# Shaping a nanobody against a BrnT family toxin

The starting design is a 118-residue nanobody that sits against the beta strands of its target, a BrnT family toxin.

Target sequence: MHVTFDPNKNSRNITDRGLSFERAVDFDFGTALIGSDERREYGEVRYIALGFLDARLHVLCFTETDDGIRVISFRKANSREVKRYDSTQTHD

Starting nanobody: EVQLVESGGGLVQPGGSLTLSCAASGFTVSNLLMAWYRQAPGKKRELVAAIFSRGRTLYMDSVKGRFTISRDNAKNSVYLQMNSLRAEDTAVYYCARIRFAGGPYYSWGQGTLVTVSS

Predicted structure:
């Protein structure tokens, strides 16, 4: 899987969050919740994955490319997102 | 109102095949990511296969080459063809639509049980 991104957005993310978009290659899609980003109409279909990096839940926003993904944003999950992820592990 | 109804589960012997169906209502399956997940007792719910808006597919390593996800826009349905079934494929299978609008907002069906046993 090939990972691409805007270098300026990546530099800002490293500065603001200490997290390089390059780390998306280590993101665990196998246990992630992946869905469509419907917050607004974009010129392309965007996806969000809620899943683990380094045993910590993260939010990865991306689009498809021909041979992988293009990372749009990447951050740690907040407490509400963690709670929502945990709730998918039960059927109550 | 969004609904997802899974069907096609059952008891099957190792090496057998099943086709799971997911009928969607309240939204169209075209131009969206749709996915199949499964959950065995005592385990985390895991992604099995996904189909992206442009038709590209993603499979977990354990099912790659054995399972095929597909979408029929005219029937507003998603399918999972499961071949060469193994005992470890025993689980409840869920069709899923997950939206992110300020946070994850997900829709699951009730699931369909697949049991692979002699």
């Amino acid at each position: 899987m090939h990972v691409t991104f805007d270098p300026n957005k990546n530099s800002r993310n490293i500065t603001d969050r200490g997290l390089s978009f390059e780390r998306a290659v280590d993101f665990d899609f196998g246990t992630a919740l992946i869905g469509s980003d419907e917050r607004r109409e974009y010129g392309e279909v965007r996806y969000i994955a809620l899943g683990f990096l380094d045993a910590r839940l993260h939010v990865l926003c991306f689009t498809e490319t021909d041979d992988g993904i293009r990372v749009i944003s990447f951050r740690k999950a907040n407490s509400r997102e963690v709670k929502r992820y945990d709730s998918t592990q039960t059927h109550d | 109102e969004v609904q997802l109804v899974e069907s096609g589960g059952g008891l099957v012997q190792p090496g057998g095949s099943l086709t799971l169906s997911c009928a969607a209502s309240g939204f169209t399956v075209s131009n969206l990511l749709m996915a199949w997940y499964r959950q065995a007792p005592g385990k985390k719910r895991e992604l099995v296969a996904a189909i992206f808006s442009r038709g590209r597919t993603l499979y977990m390593d354990s099912v790659k080459g054995r399972f095929t996800i597909s979408r029929d826009n005219a029937k507003n349905s998603v399918y999972l063809q499961m071949n060469s079934l193994r005992a470890e494929d025993t689980a409840v299978y869920y069709c899923a639509r997950i939206r992110f609008a300020g946070g994850p907002y997900y829709s699951w069906g009730q699931g369909t049980l697949v049991t692979v046993s002699s």

All structures and binding outcomes here come from computation, not measurement. Numbering runs sequentially along each chain.

In the binder's CDR3, Ile98 and Phe100 pair their backbones with target Ser36. Binder Leu33 in CDR1 rests on target Ile34 and Tyr47, and CDR2 also meets that tyrosine. The framework adds contacts around target Gly30 and Thr88. Each mutant is made from, and compared with, the best design so far, called the template.

## The CDR3 rim and the CDR1 contacts

Problem: Binder Ala101 only grazes target Arg39. What does Ala101Ser do?

Solution: Predicted binding is improved, and this mutant becomes the template. Serine makes the same glancing contact, while binder Tyr94 loses a hydrogen bond to target His91. A polar group may suit this rim, but the contacts do not explain the gain.

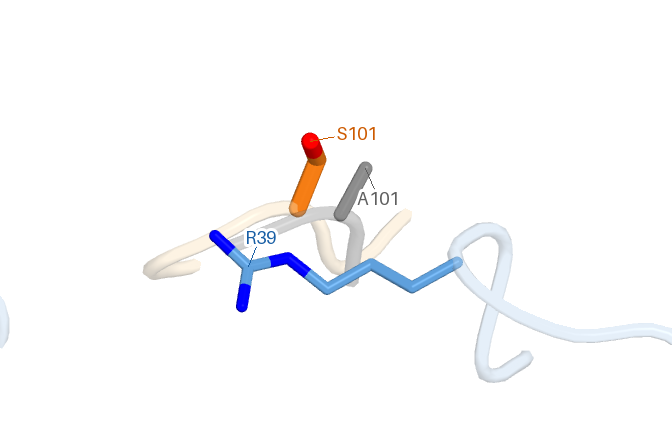
Ala101Ser beside target Arg39, with the old side chain gray, the new one orange and the target blue. Each close-up shows one of several predicted models, with close polar atoms joined by dashes; a bond that most other predictions lack is treated as absent in the text.

Problem: Binder Leu33 lies against target Ile34, Gly35 and Tyr47, Ser53 hydrogen-bonds to that tyrosine, and Ile98 covers target Leu33 through Gly35. How do Leu33Phe, Ser53Ile and Ile98Phe fare together?

Solution: They reduce predicted binding. Ile53 reaches target Val45 but gives up serine's side-chain hydrogen bond, and positions 33 and 98 both lose their backbone bonds to target Ser36. The added bulk may hold the binder off the strand.

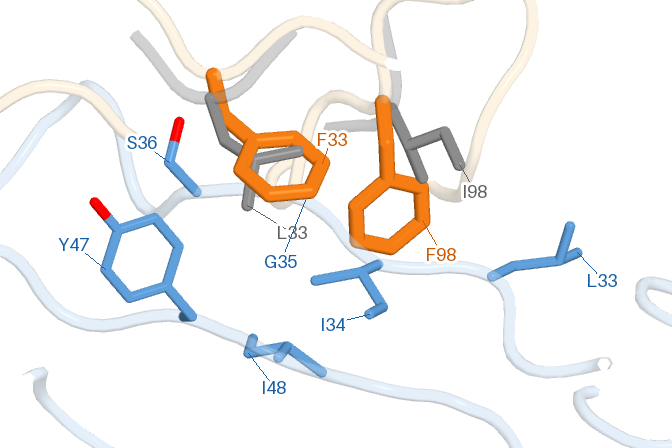
Ile98Phe and Leu33Phe with target Leu33 through Ser36, Tyr47 and Ile48.

Problem: What happens with Leu33Phe alone, at the binder's contact with target Ile34, Gly35 and Tyr47?

Solution: Predicted binding is again reduced. The ring keeps those neighbours, but the backbone bond to target Ser36 disappears. Leucine probably fits in a way that lets the main chain come closer.

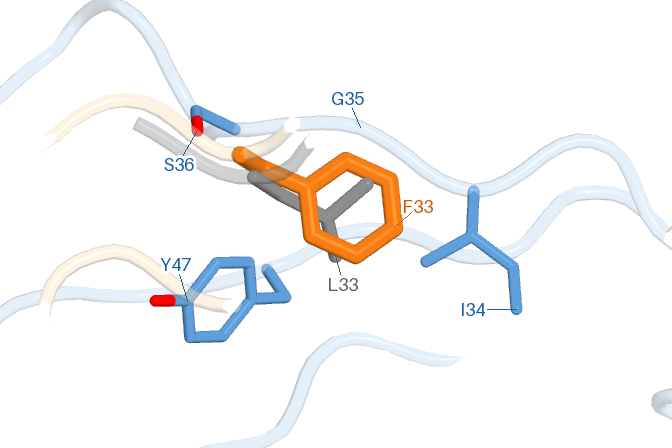
Leu33Phe with target Ile34, Gly35, Ser36 and Tyr47.

Problem: How does Leu33Arg fare in place of the same binder leucine, beside target Ile34 and Tyr47?

Solution: Predicted binding is greatly reduced, and no reliable pose emerges. A long, charged side chain is probably a poor match for this largely nonpolar spot.

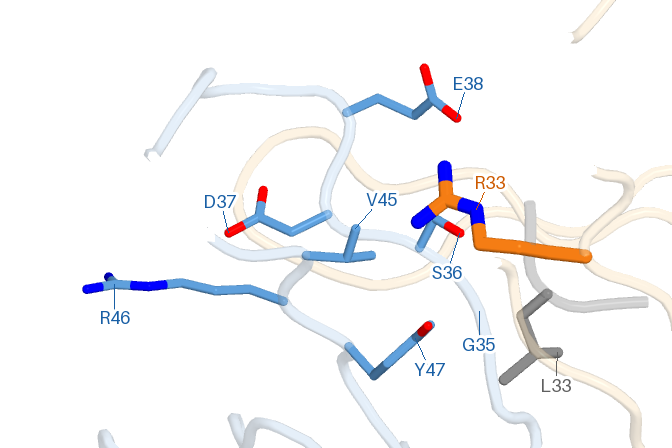
Leu33Arg laid onto the template's pose, near target Gly35 through Glu38 and Val45 through Tyr47.

Problem: Next door, binder Leu32 brushes target Ser36 and Glu38. What follows from Leu32Lys?

Solution: The change reduces predicted binding. Lysine finds no lasting partner, although binder Arg54 gains a salt bridge and a hydrogen bond with target Glu64. The contacts leave the decline unexplained.

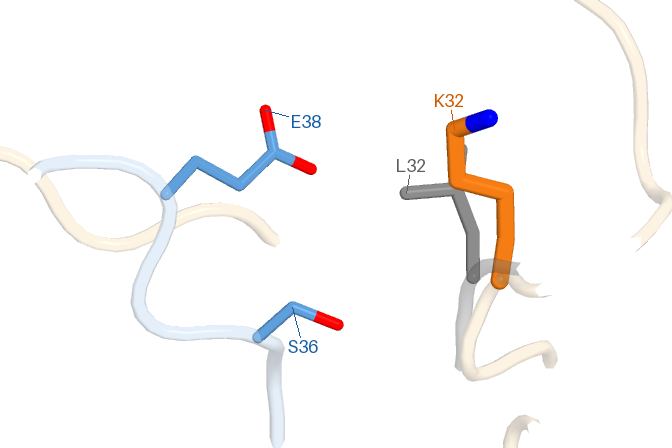
Leu32Lys with target Ser36 and Glu38.

Problem: Binder Leu58 lightly touches target Met1 and Ile34, while binder Leu33 and Ile98 both meet target Ile34 and Gly35. What comes of Leu33Phe, Leu58Glu and Ile98Phe?

Solution: This mutant has reduced predicted binding. Glu58 makes no stable contact, both new phenylalanines lack the backbone bonds to target Ser36, and CDR3 loses contacts that include Arg99's salt bridge to target Glu38. Leu33Phe, unfavorable alone, plausibly contributes.

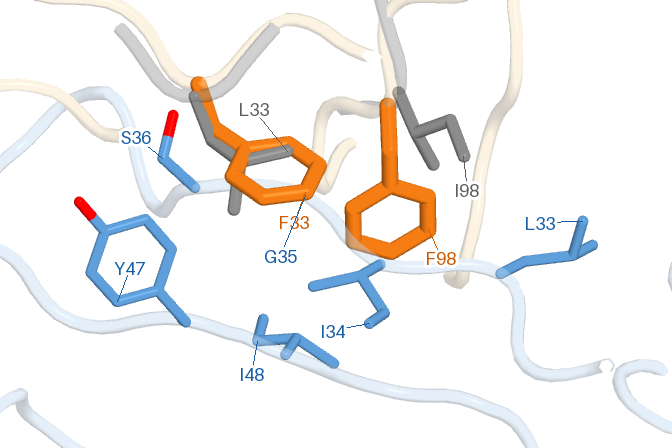
Ile98Phe and Leu33Phe beside target Leu33 through Ser36, Tyr47 and Ile48.

## CDR2 and the loops along the target strand

Problem: Binder Phe52 sits among target Tyr47, Phe62 and Glu64. What is the effect of adding a hydroxyl through Phe52Tyr?

Solution: Predicted binding is sharply reduced, and the complex cannot be placed with confidence. The hydroxyl may be hard to accommodate with this template's surrounding residues.

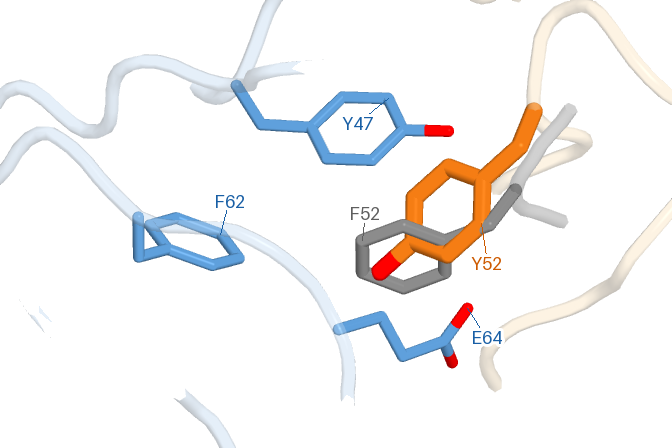
Phe52Tyr with target Tyr47, Phe62 and Glu64.

Problem: Binder Leu32 lies just within reach of target Ser36 and Glu38. How does Leu32Arg compare?

Solution: Predicted binding is reduced. Arg32 forms a salt bridge with target Glu38, but binder Arg99 loses its own, so one charge pair merely replaces another. Together with the lysine result, this suggests that positive charge here offers no advantage over leucine.

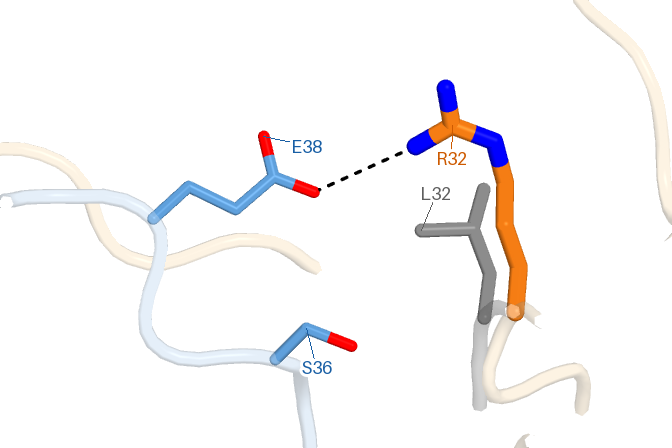
Leu32Arg with target Ser36 and Glu38.

Problem: Binder Leu33 meets target Ile34 and Tyr47, Arg56 leans on target Glu64, and Phe100 covers target Gly35 and Ile48. What do Leu33Met, Arg56Pro and Phe100His do?

Solution: Together they greatly reduce predicted binding, leaving no trustworthy pose. Proline restricts the backbone and histidine is more polar than phenylalanine, but with all three loops altered, the cause cannot be isolated.

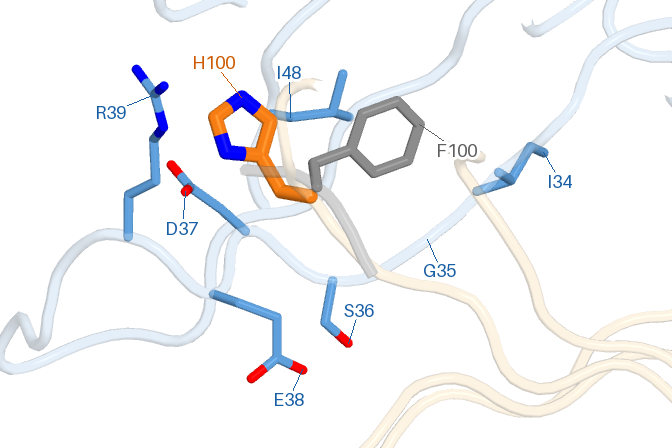
Phe100His laid onto the template's pose, with target Ile34 through Arg39 and Ile48.

Problem: In the binder's CDR3, Ser101 skims target Arg39, Gly103 has no regular partner, and Tyr105 grazes target Arg84. What about Ser101Ala, Gly103Pro and Tyr105Val?

Solution: The combination reduces predicted binding. Ala101 rests against target Glu38 and binder Phe100 gains a backbone bond to target Arg39, while Pro103 and Val105 make no lasting contact. Undoing the earlier serine change or removing the tyrosine ring could be responsible.

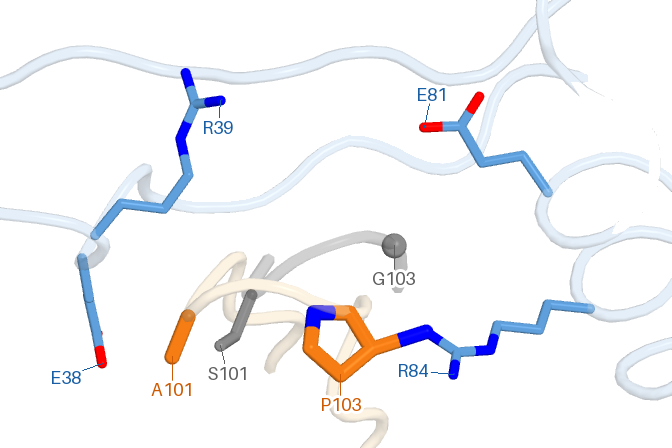
Ser101Ala and Gly103Pro with target Glu38, Arg39, Glu81 and Arg84.

Problem: Binder Leu33 and Ser53 both contact target Tyr47, and Phe100 lies over target Gly35 and Ile48. How do Leu33Asn, Ser53Asn and Phe100Leu fare?

Solution: Predicted binding is strongly reduced, with no dependable pose to inspect. A polar residue at 33 and a smaller one at 100 may both erode nonpolar contact, though the three changes cannot be separated.

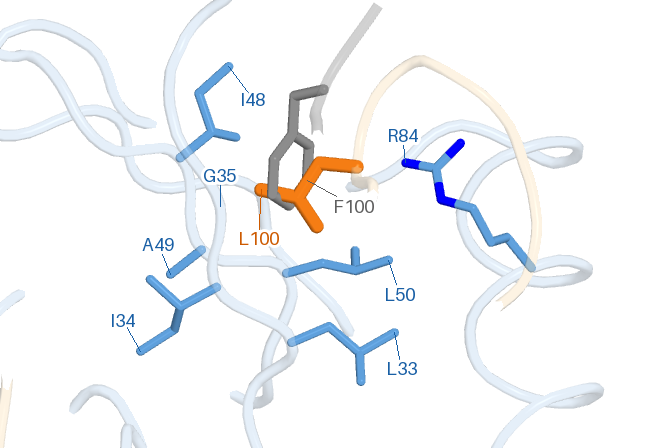
Phe100Leu with target Leu33 through Gly35, Ile48 through Leu50, and Arg84.

Problem: Binder Phe52 touches target Tyr47, Phe62 and Glu64, Ser53 hydrogen-bonds to that tyrosine, and Ile98 spans target Leu33 through Gly35. What results from Phe52Tyr, Ser53Ile and Ile98Phe?

Solution: Predicted binding is improved, and all three changes enter the template. Tyr52 keeps the old ring's neighbours, Ile53 lies against target Val45 and Tyr47, and Phe98 retains the backbone pairing with target Ser36. Binder Arg56 gains a salt bridge to target Asp66, and Met60 reaches target Phe29.

Context appears to matter. Tyr52 is highly unfavorable alone, so its companions may adjust the fit around it. Their earlier appearances all include Leu33Phe, whereas leucine stays here. No single change can take the credit.

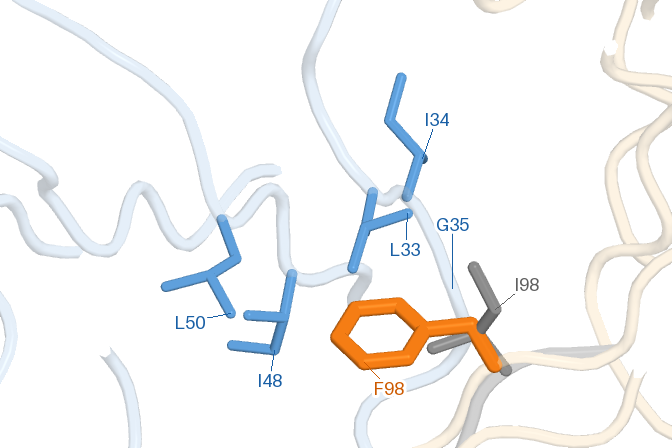
Ile98Phe with target Leu33, Ile34, Gly35, Ile48 and Leu50.

## The CDR3 backbone

Problem: Binder Gly103 makes no consistent contact with the target. What does Gly103Pro do by itself?

Solution: Predicted binding is greatly improved, making this the new template. Proline also stays clear of the target, but its loop's contacts shift. Binder Ser101 gains a hydrogen bond to target Glu38, while Phe100 loses its backbone bond there and regains contact with target Gly35.

Replacing flexible glycine with proline may steady a useful loop shape. The earlier mutant containing Pro103 has two other changes and a different template, either of which could mask the benefit.

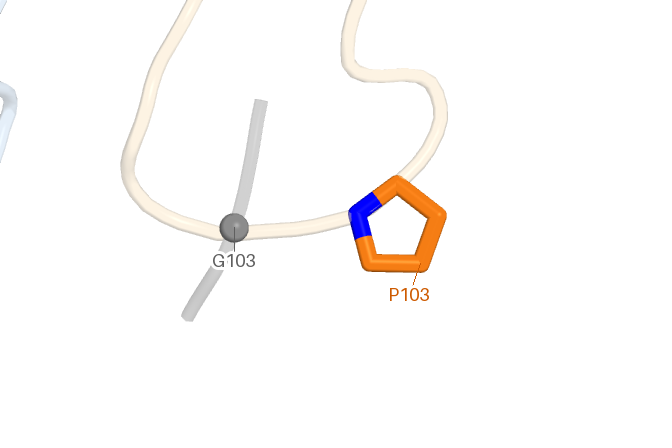
Gly103Pro with the old binder laid onto the new pose and no target residue near enough to draw.

## Around target Tyr47 and Glu64

Problem: Binder Leu33 still rests on target Ile34, Gly35 and Tyr47. What is the effect of Leu33Trp?

Solution: It greatly reduces predicted binding, and the pose becomes uncertain. Tryptophan is probably too large for a site where even phenylalanine costs a backbone bond.

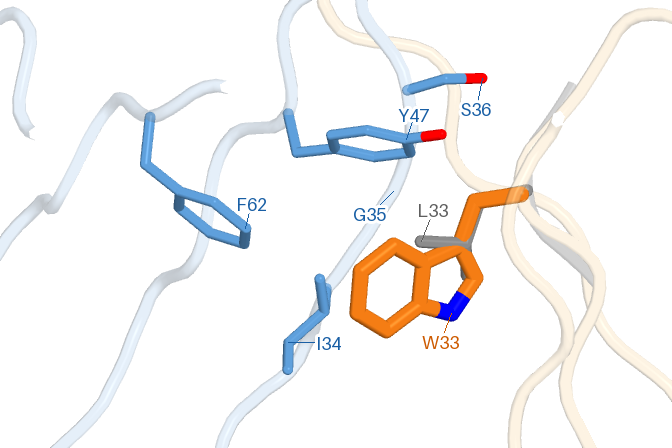
Leu33Trp with target Ile34 through Ser36, Tyr47 and Phe62.

Problem: Binder Tyr52 nestles against target Tyr47, Phe62 and Glu64. How does Tyr52Trp compare?

Solution: Predicted binding is sharply reduced. Tryptophan keeps those partners, and binder Arg56 gains a hydrogen bond to target Thr65. However, binder Leu33, Leu47 and Ile53 lose their packing against target Gly35, Ile34 and Tyr47, respectively. The larger ring may wedge the surfaces apart.

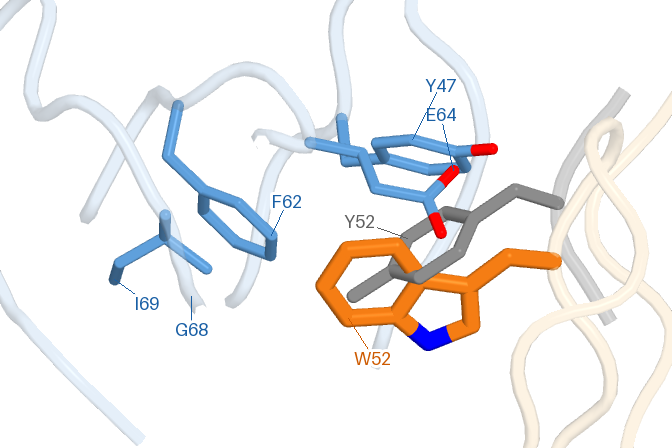
Tyr52Trp with target Tyr47, Phe62, Glu64, Gly68 and Ile69.

Problem: Binder Arg56 runs along target Glu64, Thr65 and Asp66, forming a salt bridge with the aspartate. What does Arg56Lys do?

Solution: Predicted binding is essentially unchanged, and the template keeps arginine. Lysine follows the same residues, trading the salt bridge for a hydrogen bond to the backbone of target Asp66. Either long, positive side chain seems to suit this acidic patch.

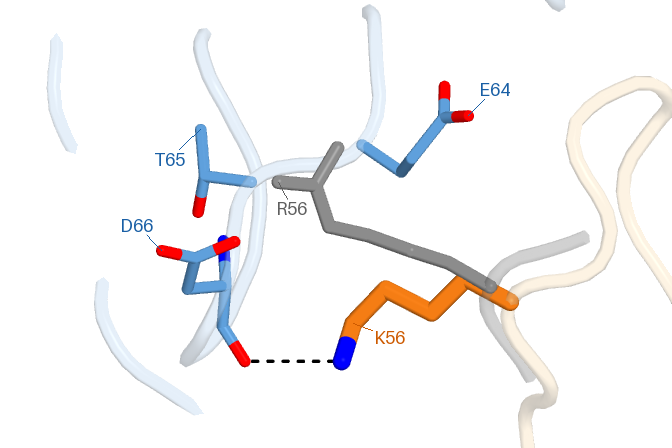
Arg56Lys with target Glu64, Thr65 and Asp66.

## The whole interface

The best design carries Phe52Tyr, Ser53Ile, Ile98Phe, Ala101Ser and Gly103Pro. Its predicted binding is greatly improved over the start, and its interface is modelled with confidence.

Final nanobody: EVQLVESGGGLVQPGGSLTLSCAASGFTVSNLLMAWYRQAPGKKRELVAAIYIRGRTLYMDSVKGRFTISRDNAKNSVYLQMNSLRAEDTAVYYCARFRFSGPPYYSWGQGTLVTVSS

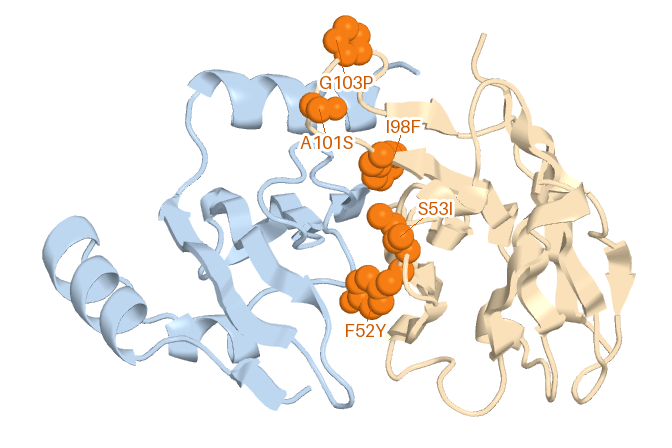
The final complex, with the target pale blue, the binder pale orange and side chains that differ from the start as orange spheres.

The predictions favor a binder that holds target Ser36 through backbone hydrogen bonds from positions 33, 98 and 100, with nonpolar side chains fitted around them. Leucine is preferred at binder position 33, where every mutant with a replacement fares worse. Phenylalanine serves at 98 and 100, although alternatives at 100 appear only alongside other changes.

Near target Tyr47, the predictions favor binder Tyr52 and Ile53 as a set with Phe98, while arginine or lysine at 56 suits the acidic patch. In CDR3 they favor a small polar serine at 101 and a rigid proline at 103. They argue against aromatic bulk or arginine at 33, positive charge at 32, tryptophan at 52, and introducing Tyr52 without its companion changes.